The target is a putative cupredoxin-like copper-binding protein from Allobranchiibius.

Target sequence: MTFTPGTYTFDVKNGGSATHALKIVGPGVDKSTSDIAAGKSATLTVTLKAGTYDVNCPVANHKMLGMDVKIKVA

Starting nanobody, numbered sequentially along the chain: QVQLQESGGGLVQPGGSLRLSCAASGRTFSNYWLSWFRQAPGKEREFVAVAWYPFFFDFYADSVQGRFTVSRDDAKNTVYLQMNSLKPEDTAVYYCAIDDREDDGPDTEYWGQGTQVTVSA

None of these binders has been made or tested; structures and binding outcomes alike are computed predictions.

## Round 1

Q: With Trp33→Ile and Ser35→Ile, does the nanobody retain, exceed or fall short of the starting design's predicted binding?

A: It falls short. In CDR1, Trp33 spans the target's Phe3, Val55, Val69 and Ile71, whereas isoleucine reaches only Val69. Ile35 touches target Met1, as serine does. The lost nonpolar coverage is the likelier cost, and the start remains the working design.

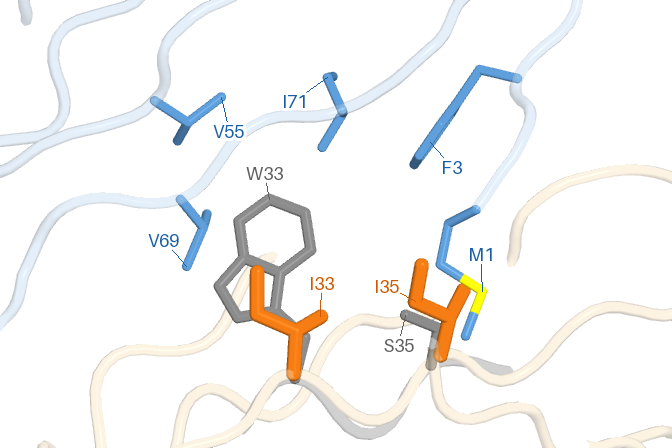
Trp33→Ile and Ser35→Ile near target Met1, Phe3 and Val69, with old side chains gray, new ones orange and target residues blue. Only one of the repeated predictions is pictured each time, with dashes for its possible hydrogen bonds; the text goes by what most predictions agree on, which may be fewer bonds.

## Round 2

Q: Are Phe56→Tyr and Phe57→Gln likely to make the binder stickier?

A: No, it is predicted to be far less sticky. In CDR2, Phe57 covers a largely nonpolar target patch including Val12, His20, Leu22 and Met67; polar glutamine keeps only His20 and Met67, a plausible cause. Tyr56 holds the backbone hydrogen bond to target Gly15 but loses the one to Gly16.

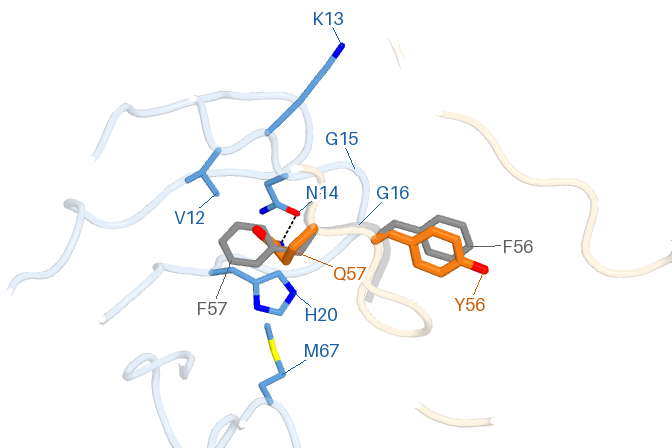
Phe56→Tyr and Phe57→Gln beside target Val12, Gly15, His20 and Met67.

## Round 3

Q: Is the variant with Trp52→Tyr, Asp104→Thr and Glu109→Asp a poorer binder than the working design?

A: Yes, it is modelled as poorer. The smaller ring at CDR2 position 52 leaves target Val55 and Val69 for Gly66, while staying on Met67. In CDR3, the shorter Asp109 gives up glutamate's hydrogen bonds to target Thr2, and position 104 makes no lasting contact either way. Either loss could matter.

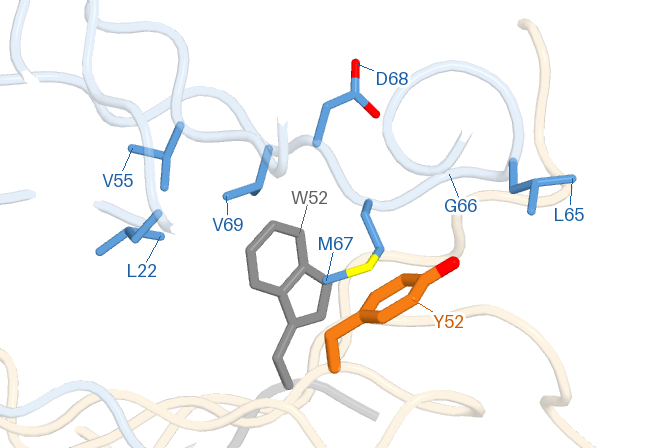
Trp52→Tyr among target Val55, Gly66, Met67 and Val69.

## Round 4

Q: Would one anticipate a drop in predicted binding from Phe59→Tyr, Ala97→Phe and Asp99→Asn?

A: Yes, much weaker binding is predicted, and the variant cannot be placed reliably. Phe59 in CDR2 lies against target Phe10, Val12 and Leu22, where a hydroxyl might lack a partner. Ala97 and Asp99 in CDR3 meet target Met1, which a new ring might crowd. Both explanations are conjecture.

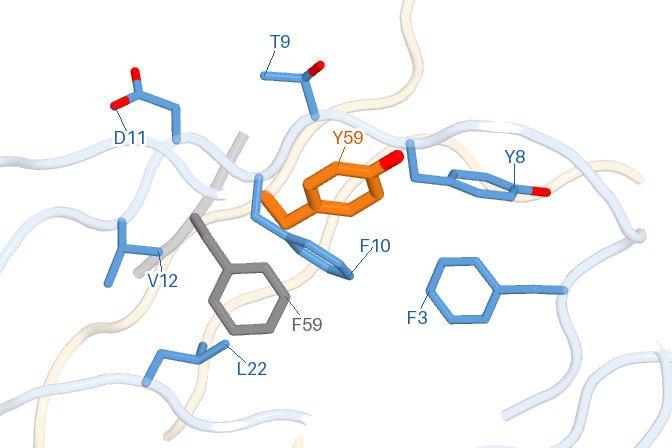
Phe59→Tyr near target Phe10, Val12 and Leu22.

## Round 5

Q: Could you say whether Phe56→Trp, Ile98→Ala and Asp99→Ser are likely to hurt the interaction?

A: Yes, they likely hurt it badly, and no dependable binding mode emerges. In the working design, Phe56 bonds through its backbone to target Gly15 and Gly16, Ile98 grazes target Met1, and Asp99 hydrogen-bonds to Met1's backbone. Serine may be too short for that bond, but the contacts cannot assign blame.

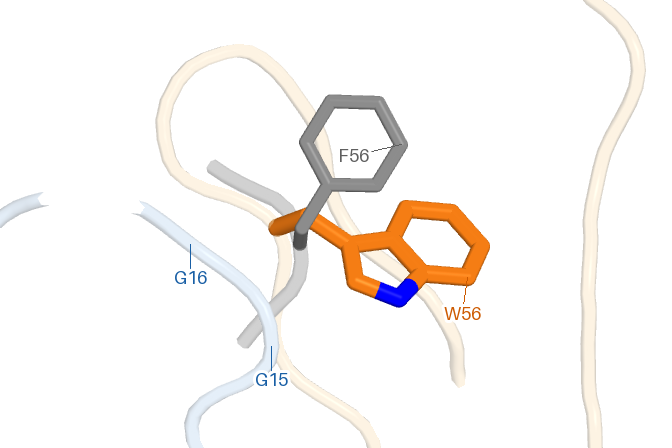
Phe56→Trp near target Gly15 and Gly16, with the variant laid onto the earlier design's pose.

## Round 6

Q: How does predicted binding with Phe56→Trp, Phe57→Ser and Glu109→Asn compare with the working design's?

A: It falls far short, with no convincing placement on the target. Small, polar serine probably cannot fill the patch around target Val12 and Leu22, echoing glutamine at 57. However, the bulkier ring at 56 and the removal of the glutamate that bonds to target Thr2 may also contribute.

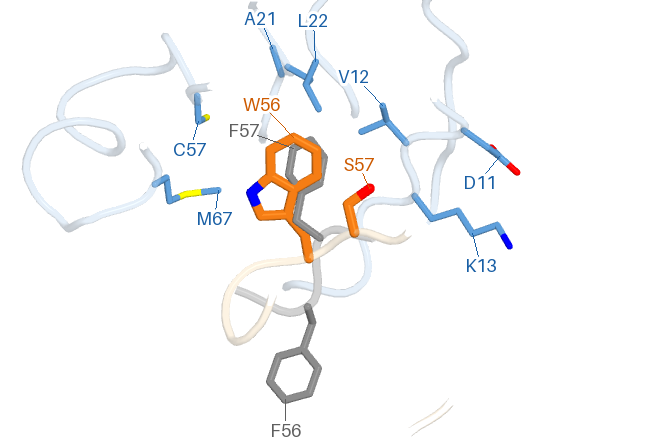
Phe56→Trp and Phe57→Ser with target Val12, Ala21, Leu22 and Met67.

## Round 7

Q: Should Trp52→Phe, Phe56→Gln and Glu109→Phe give a stickier binder?

A: No, a far less sticky one is expected, and its position is uncertain. The substitutions shrink the ring over target Val55, Met67 and Val69, remove the ring against target Gly15, and replace a hydrogen-bonding side chain near target Thr2 with one that cannot make such bonds. Their effects cannot be separated.

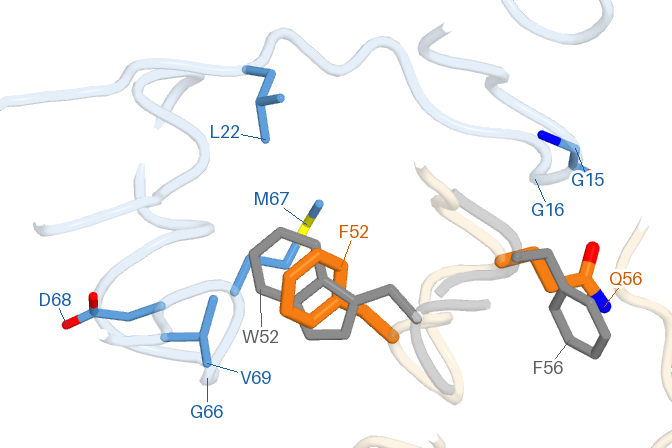
Trp52→Phe and Phe56→Gln near target Gly15, Met67 and Val69.

## Round 8

Q: Do Phe57→Leu, Phe59→Leu and Glu109→Asp produce a poorer binder?

A: No, the prediction is a better binder, and it becomes the working design. Leu57 keeps target Val12, Asn14, His20 and Met67, though it covers less than phenylalanine. Leu59 preserves the packing against target Phe10, Val12 and Leu22, so neither site seems to require an aromatic ring. Asp109 loses the bonds to target Thr2 and only brushes Met1. The binder's Trp52 gains target Asn56, but the contacts do not really explain the improvement.

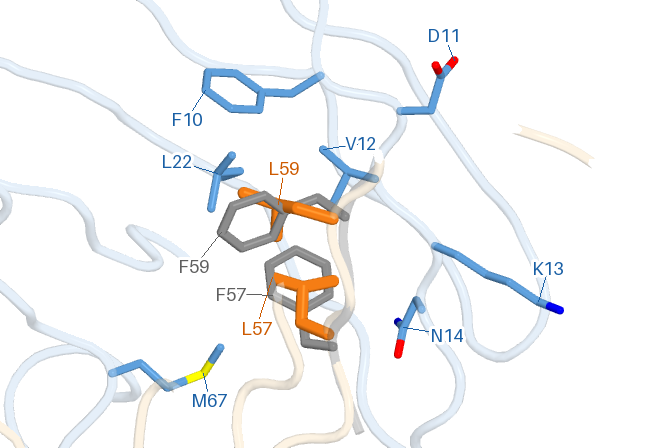
Phe57→Leu and Phe59→Leu against target Phe10, Val12, Asn14 and Leu22.

## Round 9

Q: Would one expect the variant with Ser35→Met, Phe55→Asn and Asp109→Val to bind less well?

A: Yes, far weaker binding is predicted, with no trustworthy model of the complex. Ser35 and Asp109 make little or no contact in the working design, whereas Phe55 in CDR2 rests on target Gly66 and Met67. Trading that ring for a small amide is a reasonable suspect, though unproven.

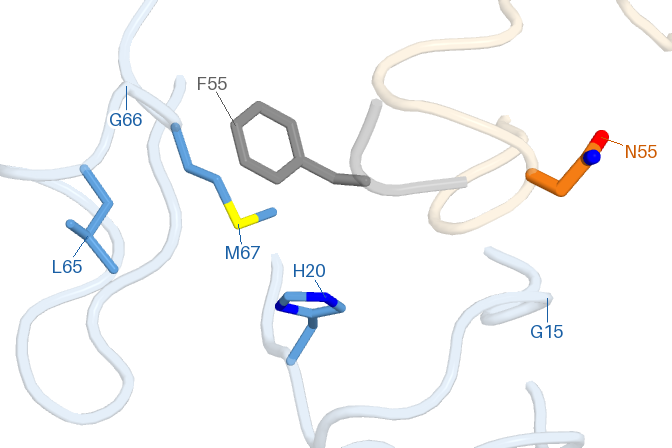
Phe55→Asn near target Gly66 and Met67, with the variant laid onto the earlier design's pose.

## Round 10

Q: Are Trp52→Phe and Asp109→Asn likely to harm the interaction?

A: Yes, severe harm is predicted. Trp52 now stretches across target Leu22, Val55, Asn56 and Met67 through Val69, while phenylalanine merely skims Met1 and Leu22. Position 109 stays marginal with either residue. Together with the tyrosine variant, this suggests that the surface needs tryptophan's broad double ring.

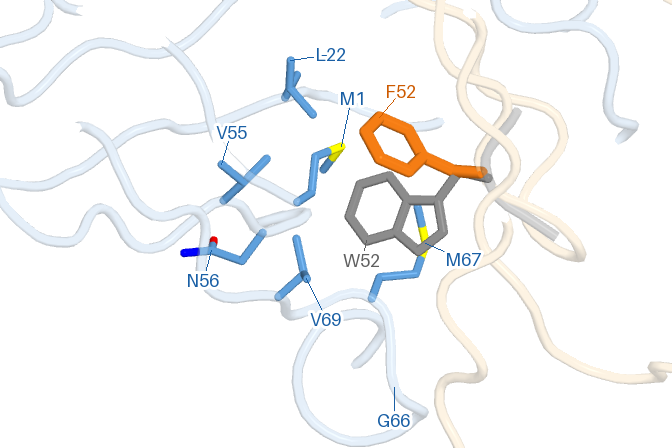
Trp52→Phe amid target Leu22, Val55, Met67 and Val69.

## Round 11

Q: With Ser35→Gly and Leu57→Gln, is predicted binding retained, exceeded or reduced?

A: It is greatly reduced, and the binder finds no reliable placement. Ser35 has no steady contact to lose, although glycine could loosen the binder's fold. Leu57 sits on target Val12, Asn14, His20 and Met67, and a polar replacement there again accompanies a large predicted loss.

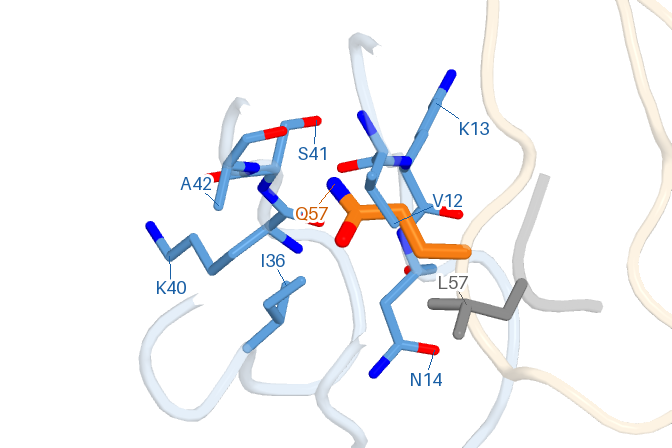
Leu57→Gln near target Val12, Lys13 and Asn14, with the variant laid onto the earlier design's pose.

## Round 12

Q: Is the binder likely to be stickier with Trp33→Val, Leu59→Ile and Arg101→Leu?

A: No, likely less sticky. Val33 touches only target Met1, abandoning Val55, Val69 and Ile71. Ile59 keeps leucine's partners, and CDR3 position 101 moves from target Gly66 to Val69. As with isoleucine, a small side chain at 33 seems the most probable weakness.

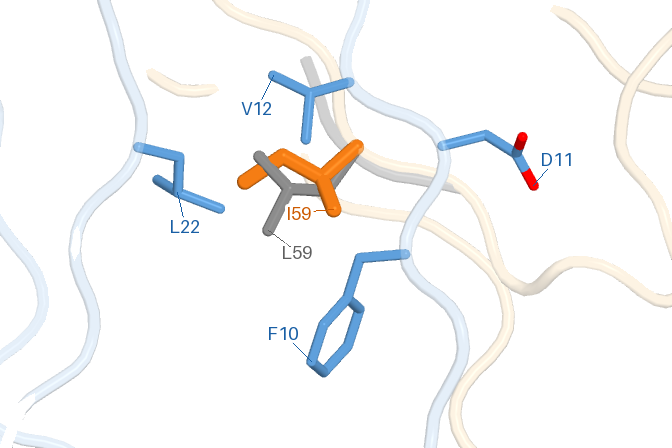
Leu59→Ile against target Phe10, Val12 and Leu22.

## Round 13

Q: Is the variant with Ser35→Leu and Phe55→Glu a poorer binder?

A: Yes, far poorer by prediction. Leu35 gains target Met1 and Phe3, but the binder's framework residues Phe37 and Phe47 lose target Phe3 and Tyr8, respectively. Glu55 keeps target Met67 and loses Gly66. A charge beside methionine may be unfavorable, or leucine may displace its neighbors.

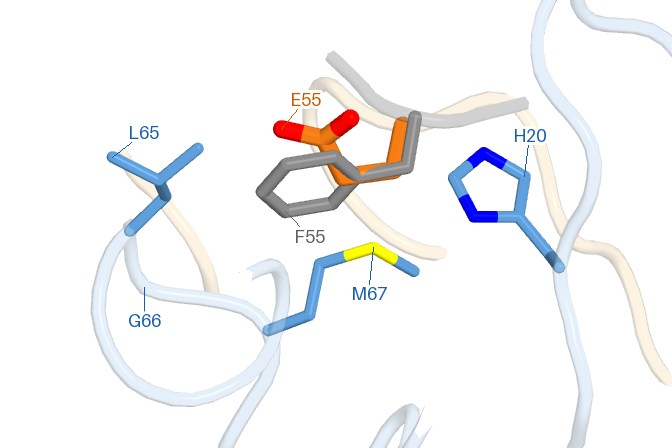
Phe55→Glu beside target Gly66 and Met67.

## Round 14

Q: Would one anticipate a drop in predicted binding from Asp99→Asn and Arg101→Phe?

A: No, better binding is predicted, and this becomes the working design. Arg101 touches target Gly66, whereas phenylalanine settles onto Val69 and Ile71, nonpolar strand residues well suited to a ring. Position 99 sheds its charge and shifts from target Val69 to Met1. The binder's Leu57 also gains target Leu22, although Trp33 and Trp52 give up some contacts. Better nonpolar packing is a plausible reason, but the credit belongs to the pair.

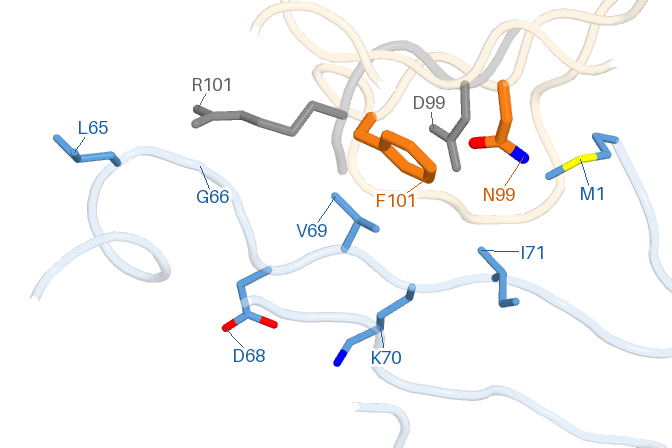
Asp99→Asn and Arg101→Phe with target Met1, Gly66, Val69 and Ile71.

## Round 15

Q: Can you tell whether Asp107→Glu and Asp109→Met are likely to hurt the interaction?

A: Yes, they likely hurt it greatly, leaving no credible binding mode. Asp107 in CDR3 has no steady target partner, but Asp109 now hydrogen-bonds to the backbone of target Met1. A methionine side chain is a poor substitute in such a bond, which may account for part of the loss.

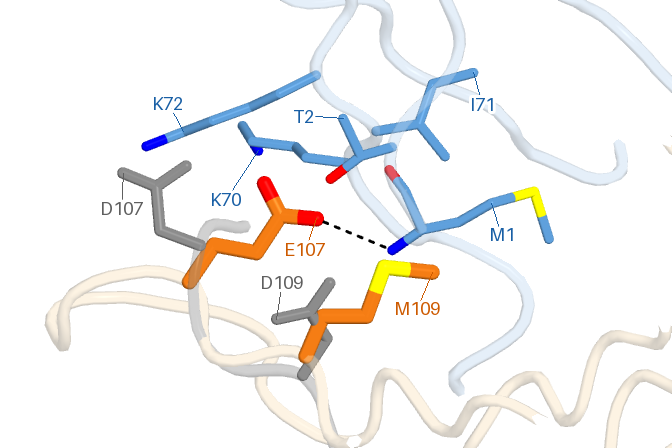
Asp107→Glu and Asp109→Met near target Met1, Thr2 and Lys70.

## Round 16

Q: Does the variant with Leu57→Arg and Asp58→Ile match, exceed or fall short of the working design's predicted binding?

A: It falls far short, and the binder shifts on the target. Arg57 leaves leucine's patch and takes over Asp58's backbone pairing with target Lys13, bringing positive charges close together. Ile58 instead pairs with target Asp11 and touches Phe10. Lost packing, repulsion and the slipped strand pairing could all contribute.

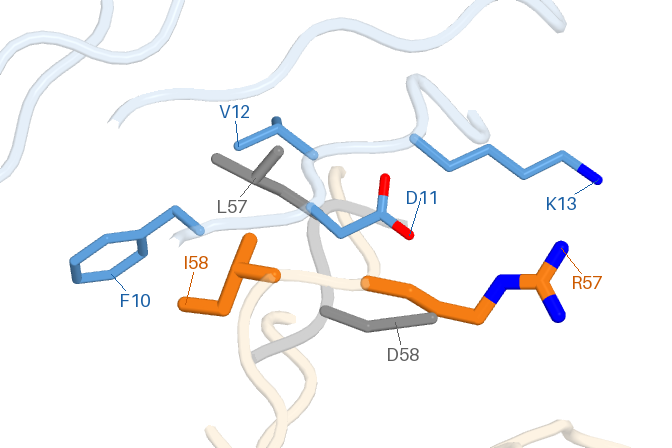
Leu57→Arg and Asp58→Ile along target Phe10 to Lys13, with the old binder laid onto the new pose.

## Round 17

Q: Are Trp33→Thr, Phe55→Ile and Asp58→Ser likely to increase stickiness?

A: No, a steep drop is predicted, and the complex cannot be modelled with confidence. Threonine probably cannot replace tryptophan across target Met1, Phe3, Val55 and Ile71. Isoleucine removes the flat ring over target Gly66 and Met67. Serine could in principle preserve the backbone bond to target Lys13, so its role is less clear.

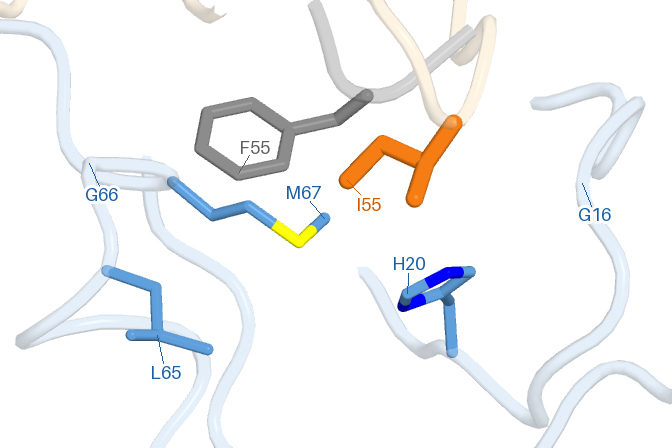
Phe55→Ile near target His20, Gly66 and Met67.

## Round 18

Q: Do Asn31→Pro, Leu57→Ile and Ile98→Gln make a poorer binder?

A: Yes, the model indicates a poorer one. Proline in CDR1 loses asparagine's hydrogen bond to the backbone of target Gly66. Ile57 keeps target His20 and picks up Met67 but lets go of Val12, Asn14 and Leu22, so shape may matter as well as hydrophobicity. Position 98 has no steady contact before or after.

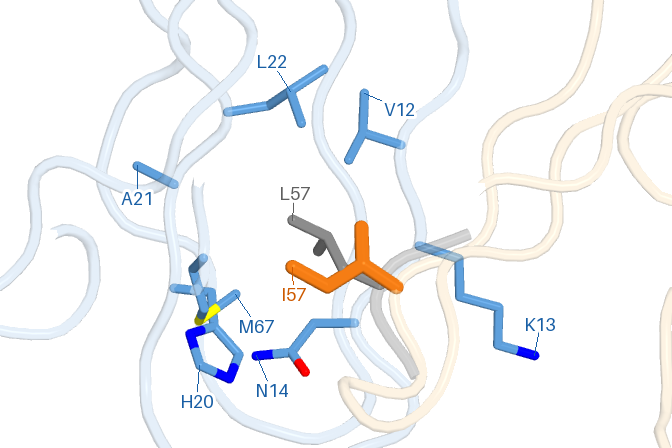
Leu57→Ile among target Val12, His20, Leu22 and Met67.

## Round 19

Q: Would one expect the variant with Phe55→Tyr and Pro106→Arg to bind less well?

A: No, comparable binding is expected, and the working design stays unchanged. Tyr55 preserves the packing on target Gly66 and Met67 and adds a hydrogen bond to Gly66's backbone. In CDR3, Arg106 loses proline's contacts with target Lys70 and Ile71. Gain and loss may cancel, or both may be minor.

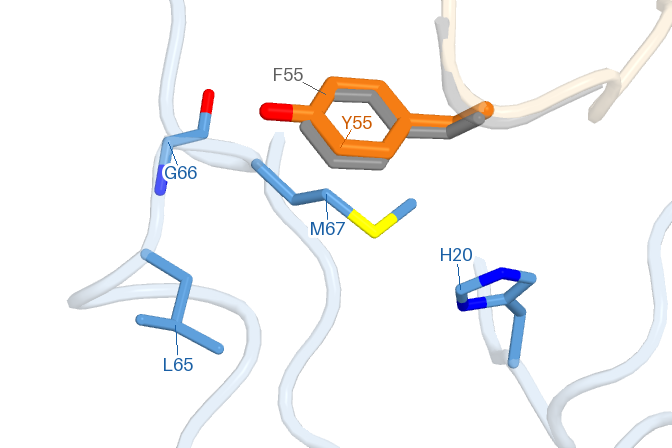
Phe55→Tyr beside target Gly66 and Met67.

## The resulting design

The best design overall comes from round 14 and carries Phe57→Leu, Phe59→Leu, Asp99→Asn, Arg101→Phe and Glu109→Asp. It is predicted to bind far better than the start, with a confidently modelled interface.

Final sequence: QVQLQESGGGLVQPGGSLRLSCAASGRTFSNYWLSWFRQAPGKEREFVAVAWYPFFLDLYADSVQGRFTVSRDDAKNTVYLQMNSLKPEDTAVYYCAINDFEDDGPDTDYWGQGTQVTVSA

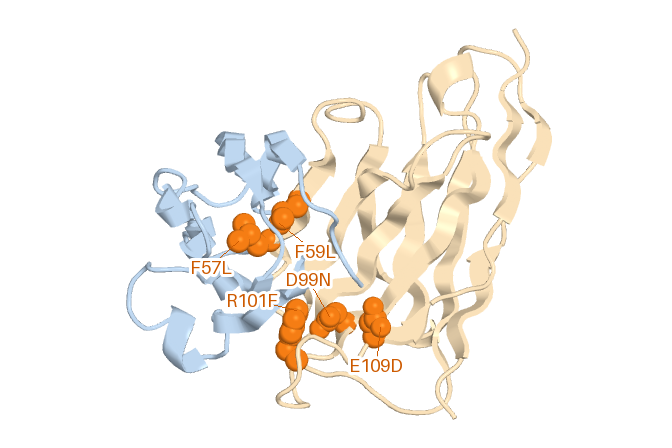
The final complex, with the target pale blue, the binder pale orange and side chains that differ from the start as orange spheres.

## What this target wants

The predictions favor broad nonpolar coverage: tryptophans at binder positions 33 and 52 over the target surface around Val55, and an aromatic ring at 55 against target Gly66 and Met67. They also favor the pairing of Asn99 with Phe101, whose ring covers target Val69 and Ile71. Leucines at binder positions 57 and 59 suit the patch around target Phe10, Val12 and Leu22.

Alongside this packing, the binder's Phe56, Asp58, Tyr60 and Asp62 form backbone hydrogen bonds along target residues 9 to 15. Its Asn31 and Asp109 bond to the backbones of target Gly66 and Met1, respectively.

The predictions argue against shrinking either tryptophan, placing polar or charged residues at 57, removing the ring at 55, making 109 nonpolar, or slipping the backbone pairing. Because every round combines substitutions, these preferences are inferred from patterns across variants.